The starting design was a 69-residue minibinder, modelled against an Mth938-like domain-containing protein from Pseudomonadota.

Target sequence: MELNLERPGDYLFVRRGDARSVTVVDRVLTRSFVLARETLLEDWPVADVGAIAEAHIEAILALRPEVVLLGTGARQRFPAAAVMAAFLQRRVGIEVMDNAAASRTYNVLAGEGRRVVAAFILETGAG

Starting design: FSEFDEYLLEAFDYMKPDPKKARAVLKELYRKIAAGEISGMYTEEVKQRKKNFVKSVIAEADAAIRAQQ

A model of the two together, with the target as the first chain:
């Protein structure tokens, strides 16, 4: 008798994502958040890529990522050099992209079993 | 931790003390990405996204160079 391993539902995946909202499994998120394969961190109040501070970085690093994806909304926007350096100095790769790309990339890496952490910045305008 | 990440780390370490050196490192990174000479690059979408990011960091280095003049 042989039991099959669990299938793609074993990790939190992104159904869709854009600048205004990201849907993780069945939950629609409209405020910035951090996502790992087994963890959804909703207390990550970053309204803009320029507002990323040390506490926000530490929250991501606490999830022990192998690689970090930073979704910056509708378009790829670039954080300060110090923010990027903080991850790289810990030898954690970090890639910056729009939220749609981050959603797709996260699903690929998480599905491969990689320890990916994705931080999604959602626009604070009408939301 | 990829070859791309190693170049970025070096460039960021130089950004404040020697932005001209940071710029030189980033220009070489851009060239390697465009030529397909950097490890871990497989799709045109990923290549283009990384090239765009490197260009933005080069612009930051250029601004830092001007600020020191």
């Amino acid at each position: 008798m042989e039991l099959n391993l669990e299938r793609p539902g074993d990790y939190l995946f992104v159904r869709r994502g854009d600048a205004r909202s990201v849907t993780v499994v069945d939950r629609v998120l409209t405020r910035s958040f951090v996502l790992a394969r087994e963890t959804l961190l909703e207390d990550w109040p970053v309204a803009d890529v320029g507002a990323i501070a040390e506490a926000h970085i530490e929250a991501i690093l606490a999830l022990r990522p192998e690689v970090v994806l930073l979704g910056t909304g509708a378009r790829q926007r670039f954080p300060a050099a110090a923010v990027m350096a903080a991850f790289l100095q810990r030898r954690v790769g970090i890639e910056v992209m729009d939220n749609a790309a981050a959603s797709r990339t996260y699903n690929v890496l998480a599905g491969e079993g990689r320890r990916v952490v994705a931080a999604f910045i959602l626009e604070t305008g009408a939301g | 931790f990829s070859e791309f990440d190693e170049y970025l780390l070096e460039a960021f370490d130089y950004m404040k003390p020697d932005p001209k050196k940071a710029r030189a490192v980033l220009k070489e990174l851009y060239r390697k990405i465009a030529a397909g000479e950097i490890s871990g690059m497989y799709t045109e979408e990923v290549k283009q996204r990384k090239k765009n990011f490197v260009k933005s960091v080069i612009a930051e280095a250029d601004a830092a160079i001007r600020a020191q003049q």

The binder sat mainly on its first and third helices. Its Phe1, in the opening loop, joined Asp5, Leu8, Leu9 and Phe12 of helix 1 around target Leu88, while its Glu6 paired with target Arg91. From helix 3, Phe53 lay against target Phe78 and Met84, and Glu45 and Lys50 formed salt bridges to target Arg104 and Glu95, respectively. All structures and outcomes described here came from computational prediction, with nothing measured in the laboratory.

The first mutation, F1Y, was predicted to weaken binding. Binder Phe1 had rested on target Leu88, Arg91 and Val92. Tyrosine lost the Val92 contact, and the salt bridge from binder Glu6 to target Arg91 also disappeared. The added hydroxyl may have been awkward to fit against this target loop.

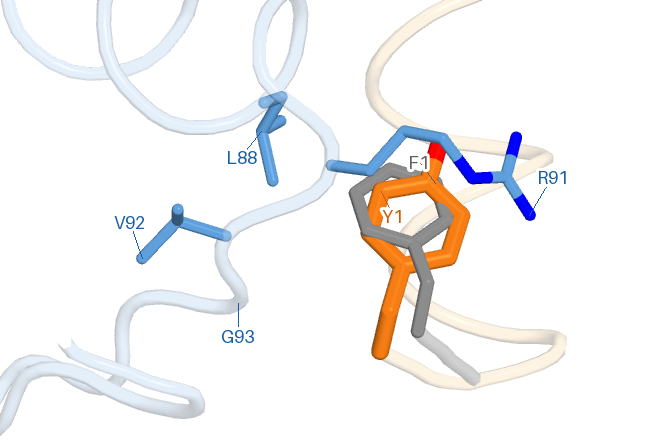
F1Y beside target Leu88, Arg91, Val92 and Gly93, with the old side chain in gray, the new one in orange and target residues in blue. These views use one predicted model apiece and draw its polar contacts as dashes; the discussion ignores those that don't recur across predictions.

E60D left predicted binding essentially unchanged. Glutamate and the shorter aspartate both only grazed target Ala81 from helix 3, so there was probably little to gain or lose. The starting design remained the parent sequence.

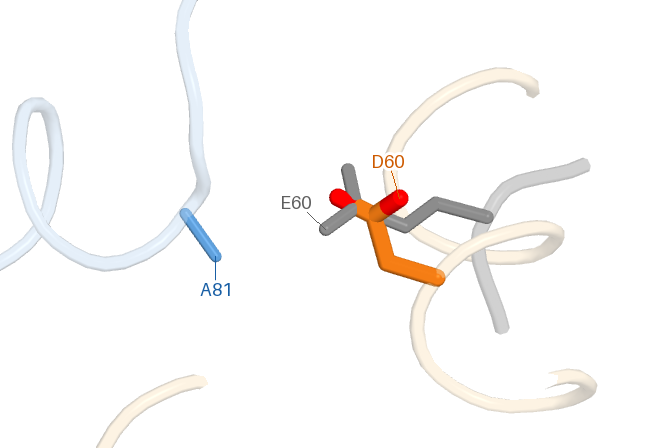
E60D near target Ala81.

Weaker binding was predicted for L8I. Both side chains touched target Leu88, and binder Phe12 even added a contact with target Ala85, so the contacts did not explain the loss. Isoleucine branches closer to the backbone than leucine, which may have suited this helical site less well.

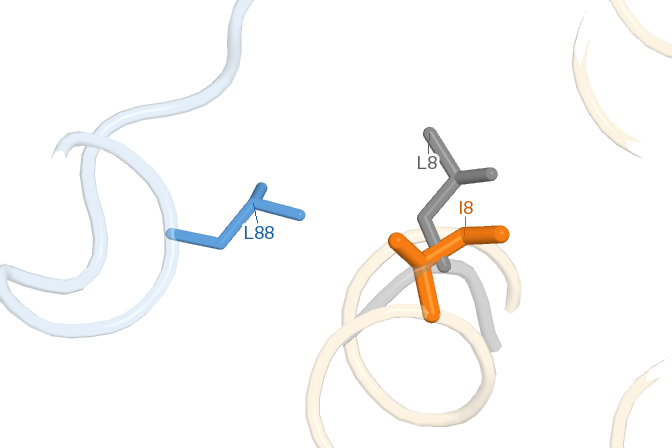
L8I next to target Leu88.

The E45Y mutant was predicted to bind about as well as the parent sequence. In helix 3, a salt bridge to target Arg104 gave way to a glancing touch on target Asp98. Binder Phe12 and Asp13 gained contacts while binder Arg49 and Ser56 lost some, so the bridge seemed either dispensable or compensated for.

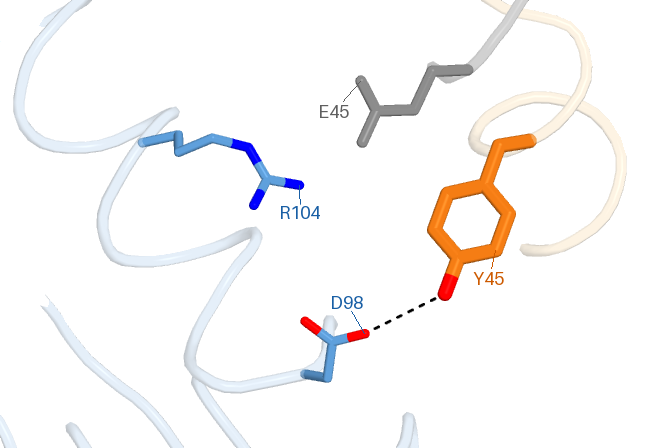
E45Y with target Asp98 and Arg104.

Together, D5A and L8A were predicted to weaken binding. Both original side chains had leaned on target Leu88, and the mutant could not be placed reliably on the target. Two small alanines presumably covered that leucine poorly, though neither mutation could be blamed separately.

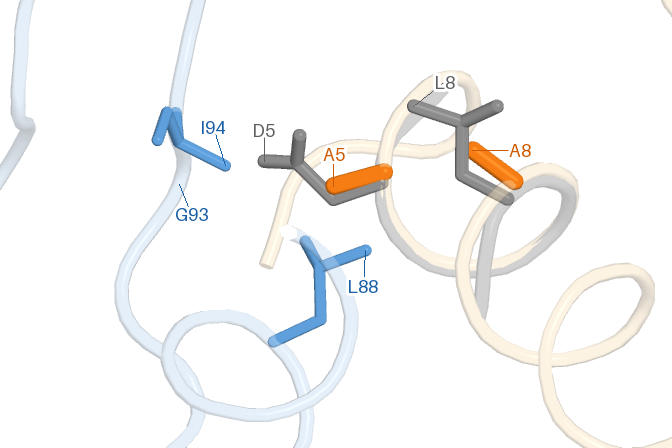
D5A and L8A laid onto the parent's pose, with target Leu88, Gly93 and Ile94.

Combining F1Y with L9M lowered the predicted binding strength. Methionine kept the contacts that binder Leu9 had made with target Leu88 and Gln89. Tyrosine again lost target Val92, and binder Glu6 again lost its salt bridge, suggesting that L9M did not repair the defect seen with F1Y alone.

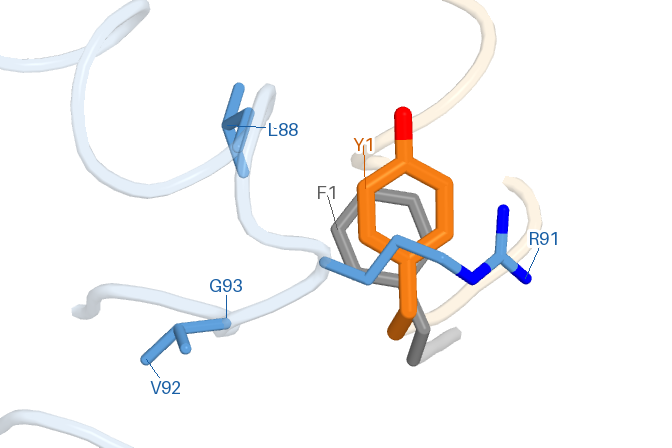
F1Y in the double mutant, with target Leu88, Arg91, Val92 and Gly93.

L9E was predicted to strengthen binding, and this mutant became the parent sequence. Leucine had touched target Leu88 and Gln89; glutamate lay against target Leu88 and Arg91 and formed a salt bridge with the arginine. Its nonpolar stem and charged tip can serve both neighbors. However, the interface also shifted: binder Phe4 reached target Phe78, binder Phe12 reached target Ala85 and Gln89, and binder Glu45 and Arg49 lost their original contacts. The gain therefore need not have come from the salt bridge itself.

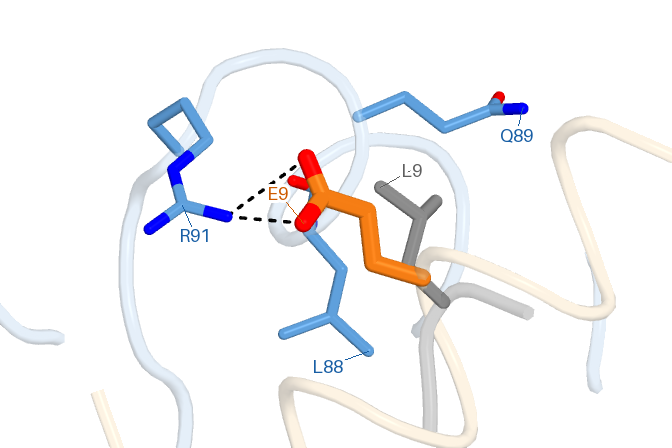
L9E among target Leu88, Gln89 and Arg91.

D13N made no appreciable difference to predicted binding and was not kept. Aspartate and asparagine each hydrogen-bonded to target Gln89 from helix 1, an interaction that does not require a charge.

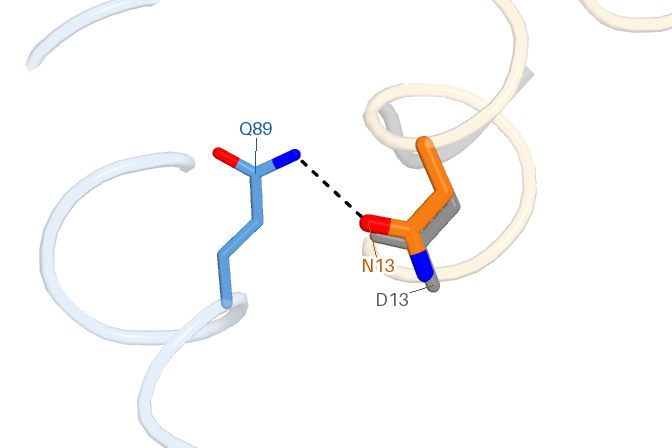
D13N beside target Gln89.

With D5N, binding was predicted to strengthen greatly, and the mutation joined L9E in the parent sequence. Binder Asp5 had sat close to target Glu95, another negative charge. Asparagine kept the contact with target Leu88 and added a hydrogen bond to the backbone of target Ile94, in a strand. The neutral amide probably helped both by removing repulsion and by supplying a donor that aspartate lacks. Meanwhile, binder Ser2 gained a hydrogen bond to target Glu95, and binder Asp13 traded target Gln89 for a salt bridge with target Arg91.

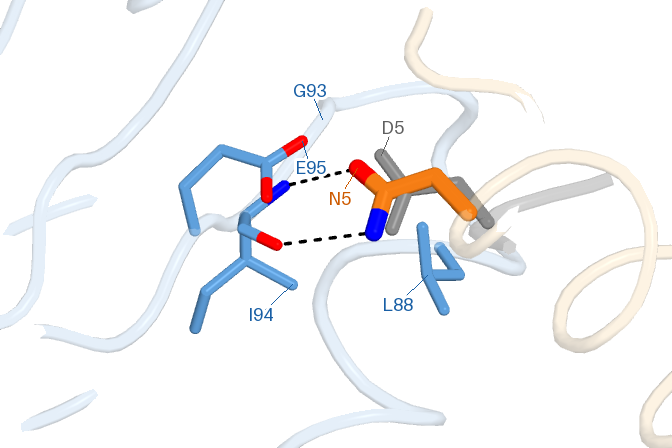
D5N with target Leu88, Gly93, Ile94 and Glu95.

The mutant carrying L8P and D13N was predicted to bind far more weakly. Binder Leu8 had touched target Leu88 and binder Asp13 had paired with target Arg91, but the mutant gave no trustworthy arrangement to compare. Proline, which disrupts a helix's backbone hydrogen bonds, was the likelier culprit, although D13N had not been tested alone in this parent sequence.

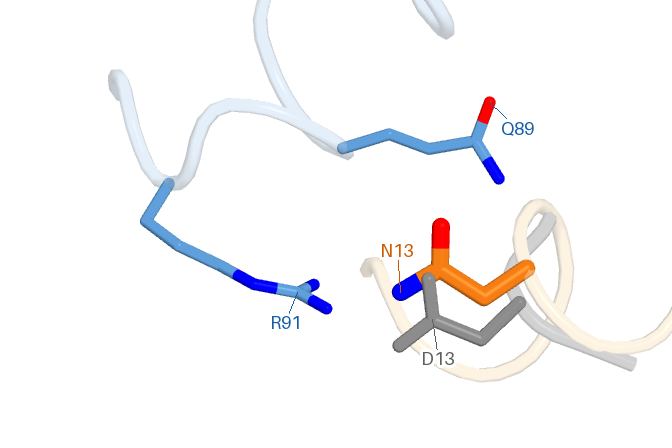
D13N in the double mutant laid onto the parent's pose, with target Gln89 and Arg91.

The reversion E9L had little effect on predicted binding, so Glu9 stayed. Leucine touched target Leu88, Gln89 and Arg91, while binder Asp13 returned to its hydrogen bond with target Gln89. Both salt bridges to the arginine were thus lost at no clear cost. Glutamate's earlier advantage was no longer evident with binder Asn5 present, a reminder that a mutation's value can depend on its background.

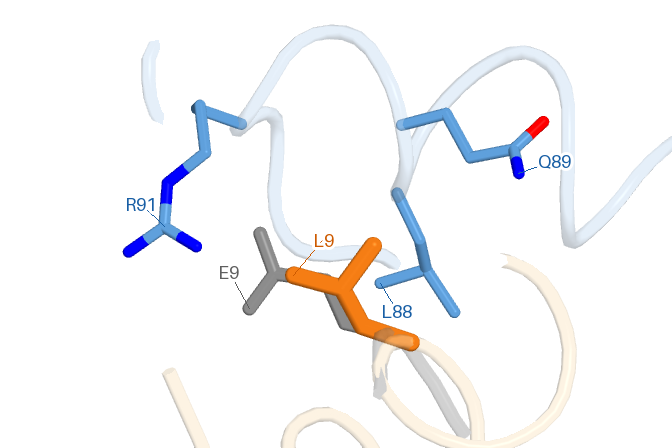
E9L among target Leu88, Gln89 and Arg91.

Pairing E9R with F12S was predicted to weaken binding sharply. Arginine still touched target Leu88 but placed a positive charge beside target Arg91, which lost its salt bridges to the binder. Serine hydrogen-bonded to target Gln89 but gave up the phenylalanine's contacts with target Ala81, Met84, Ala85 and Leu88. Charge repulsion and the loss of packing along this hydrophobic helix face were both plausible causes.

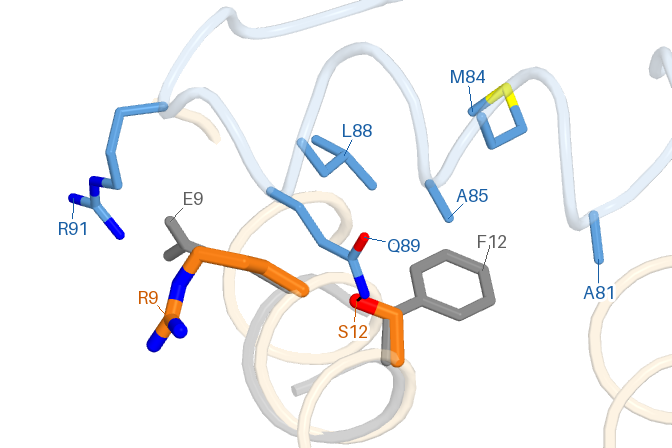
F12S and E9R with target Ala81, Met84, Ala85, Leu88, Gln89 and Arg91.

A large drop in predicted binding followed L8T with D13Q. Threonine only brushed target Leu88, where leucine had packed, and glutamine made no stable contact in place of the salt bridge to target Arg91. Binder Phe12 also let go of target Gln89. Since the E9L mutant had tolerated losing that bridge, the smaller, more polar residue at binder position 8 seemed the likelier cause, though it was not tested alone.

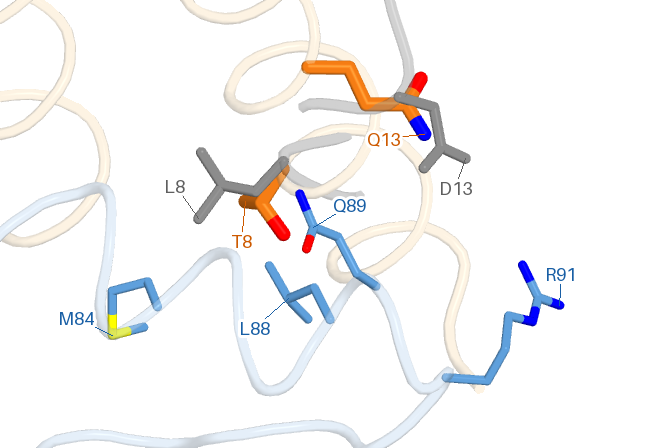
L8T and D13Q with target Met84, Leu88, Gln89 and Arg91.

F1M and K50Y together were predicted to strengthen binding, and both entered the parent sequence. Methionine kept the phenylalanine's contacts with target Leu88 and Gly93 but dropped those with Arg91 and Val92. Binder Lys50 had by now settled on target Phe78, and tyrosine did the same. Elsewhere, binder Leu8 reached target Met84, and binder Arg49 stopped packing against target Gln76. A flexible chain at the terminus or a pairing of aromatic rings might have helped, but their contributions could not be separated.

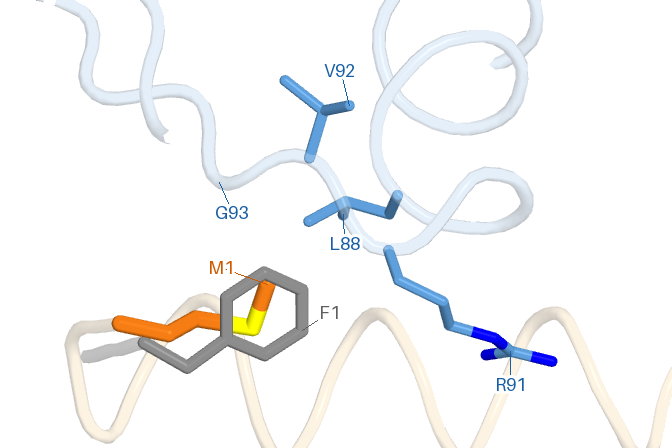
F1M in the double mutant, with target Leu88, Arg91, Val92 and Gly93.

F53V was predicted to weaken binding severely. Binder Phe53 had spanned target Phe78, Ala81 and Met84, and with valine no dependable binding mode emerged. The short, branched side chain probably could not fill this hydrophobic patch from helix 3.

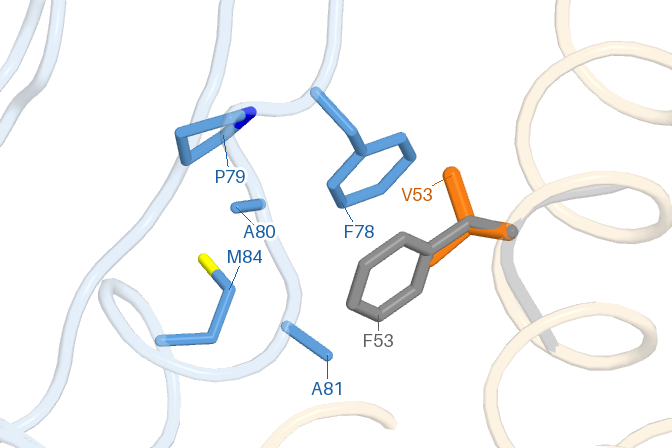
F53V laid onto the parent's pose, with target Phe78, Pro79, Ala80, Ala81 and Met84.

Predicted binding held steady with E9N, which was not carried forward. Asparagine lost the salt bridge to target Arg91 but still touched target Leu88, and it hydrogen-bonded to the backbone of target Leu88 and Gln89. Binder Glu6 replaced binder Asp13 as a partner for the arginine, while binder Phe12 lost target Gln89. These exchanges appeared to balance out.

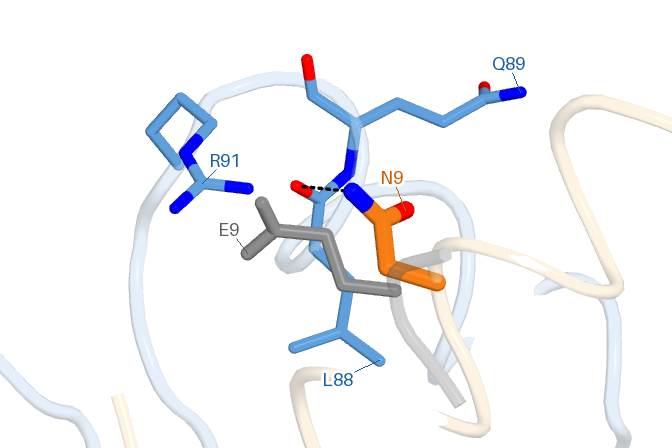
E9N among target Leu88, Gln89 and Arg91.

The best design overall carried F1M, D5N, L9E and K50Y. Its interface was modelled with confidence, and it was predicted to bind far more strongly than the starting design.

Final sequence: MSEFNEYLEEAFDYMKPDPKKARAVLKELYRKIAAGEISGMYTEEVKQRYKNFVKSVIAEADAAIRAQQ

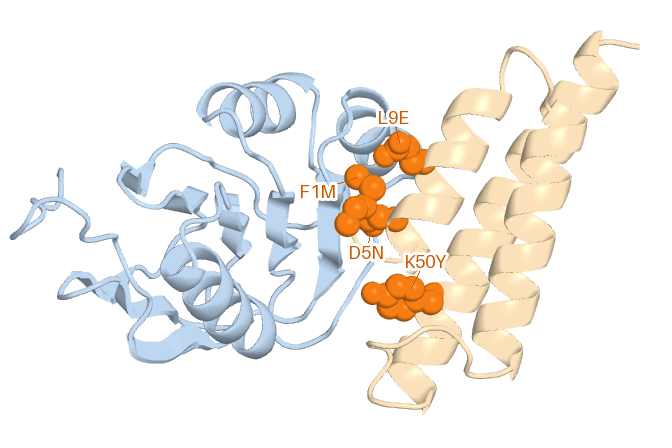
The final complex, with the target in pale blue, the binder in pale orange and the side chains changed from the start as orange spheres.

For this target, the predictions favored hydrophobic cover over its Phe78, Ala81, Met84 and Leu88. On the binder, that meant leucine at position 8, a large aromatic residue at 53 and probably another at 12, with Met1 and Tyr50 favored as a pair. The clearest single gain came from a neutral amide at binder position 5, able to bond to the backbone of target Ile94 without repelling target Glu95. Binder position 9 was more permissive, accepting glutamate, leucine or asparagine once Asn5 was present, and individual salt bridges seemed replaceable. The predictions argued against tyrosine at binder position 1, isoleucine at 8 and valine at 53. On the less direct evidence of double mutants, they also disfavored small or helix-breaking residues at 8, serine at 12 and a positive charge facing target Arg91.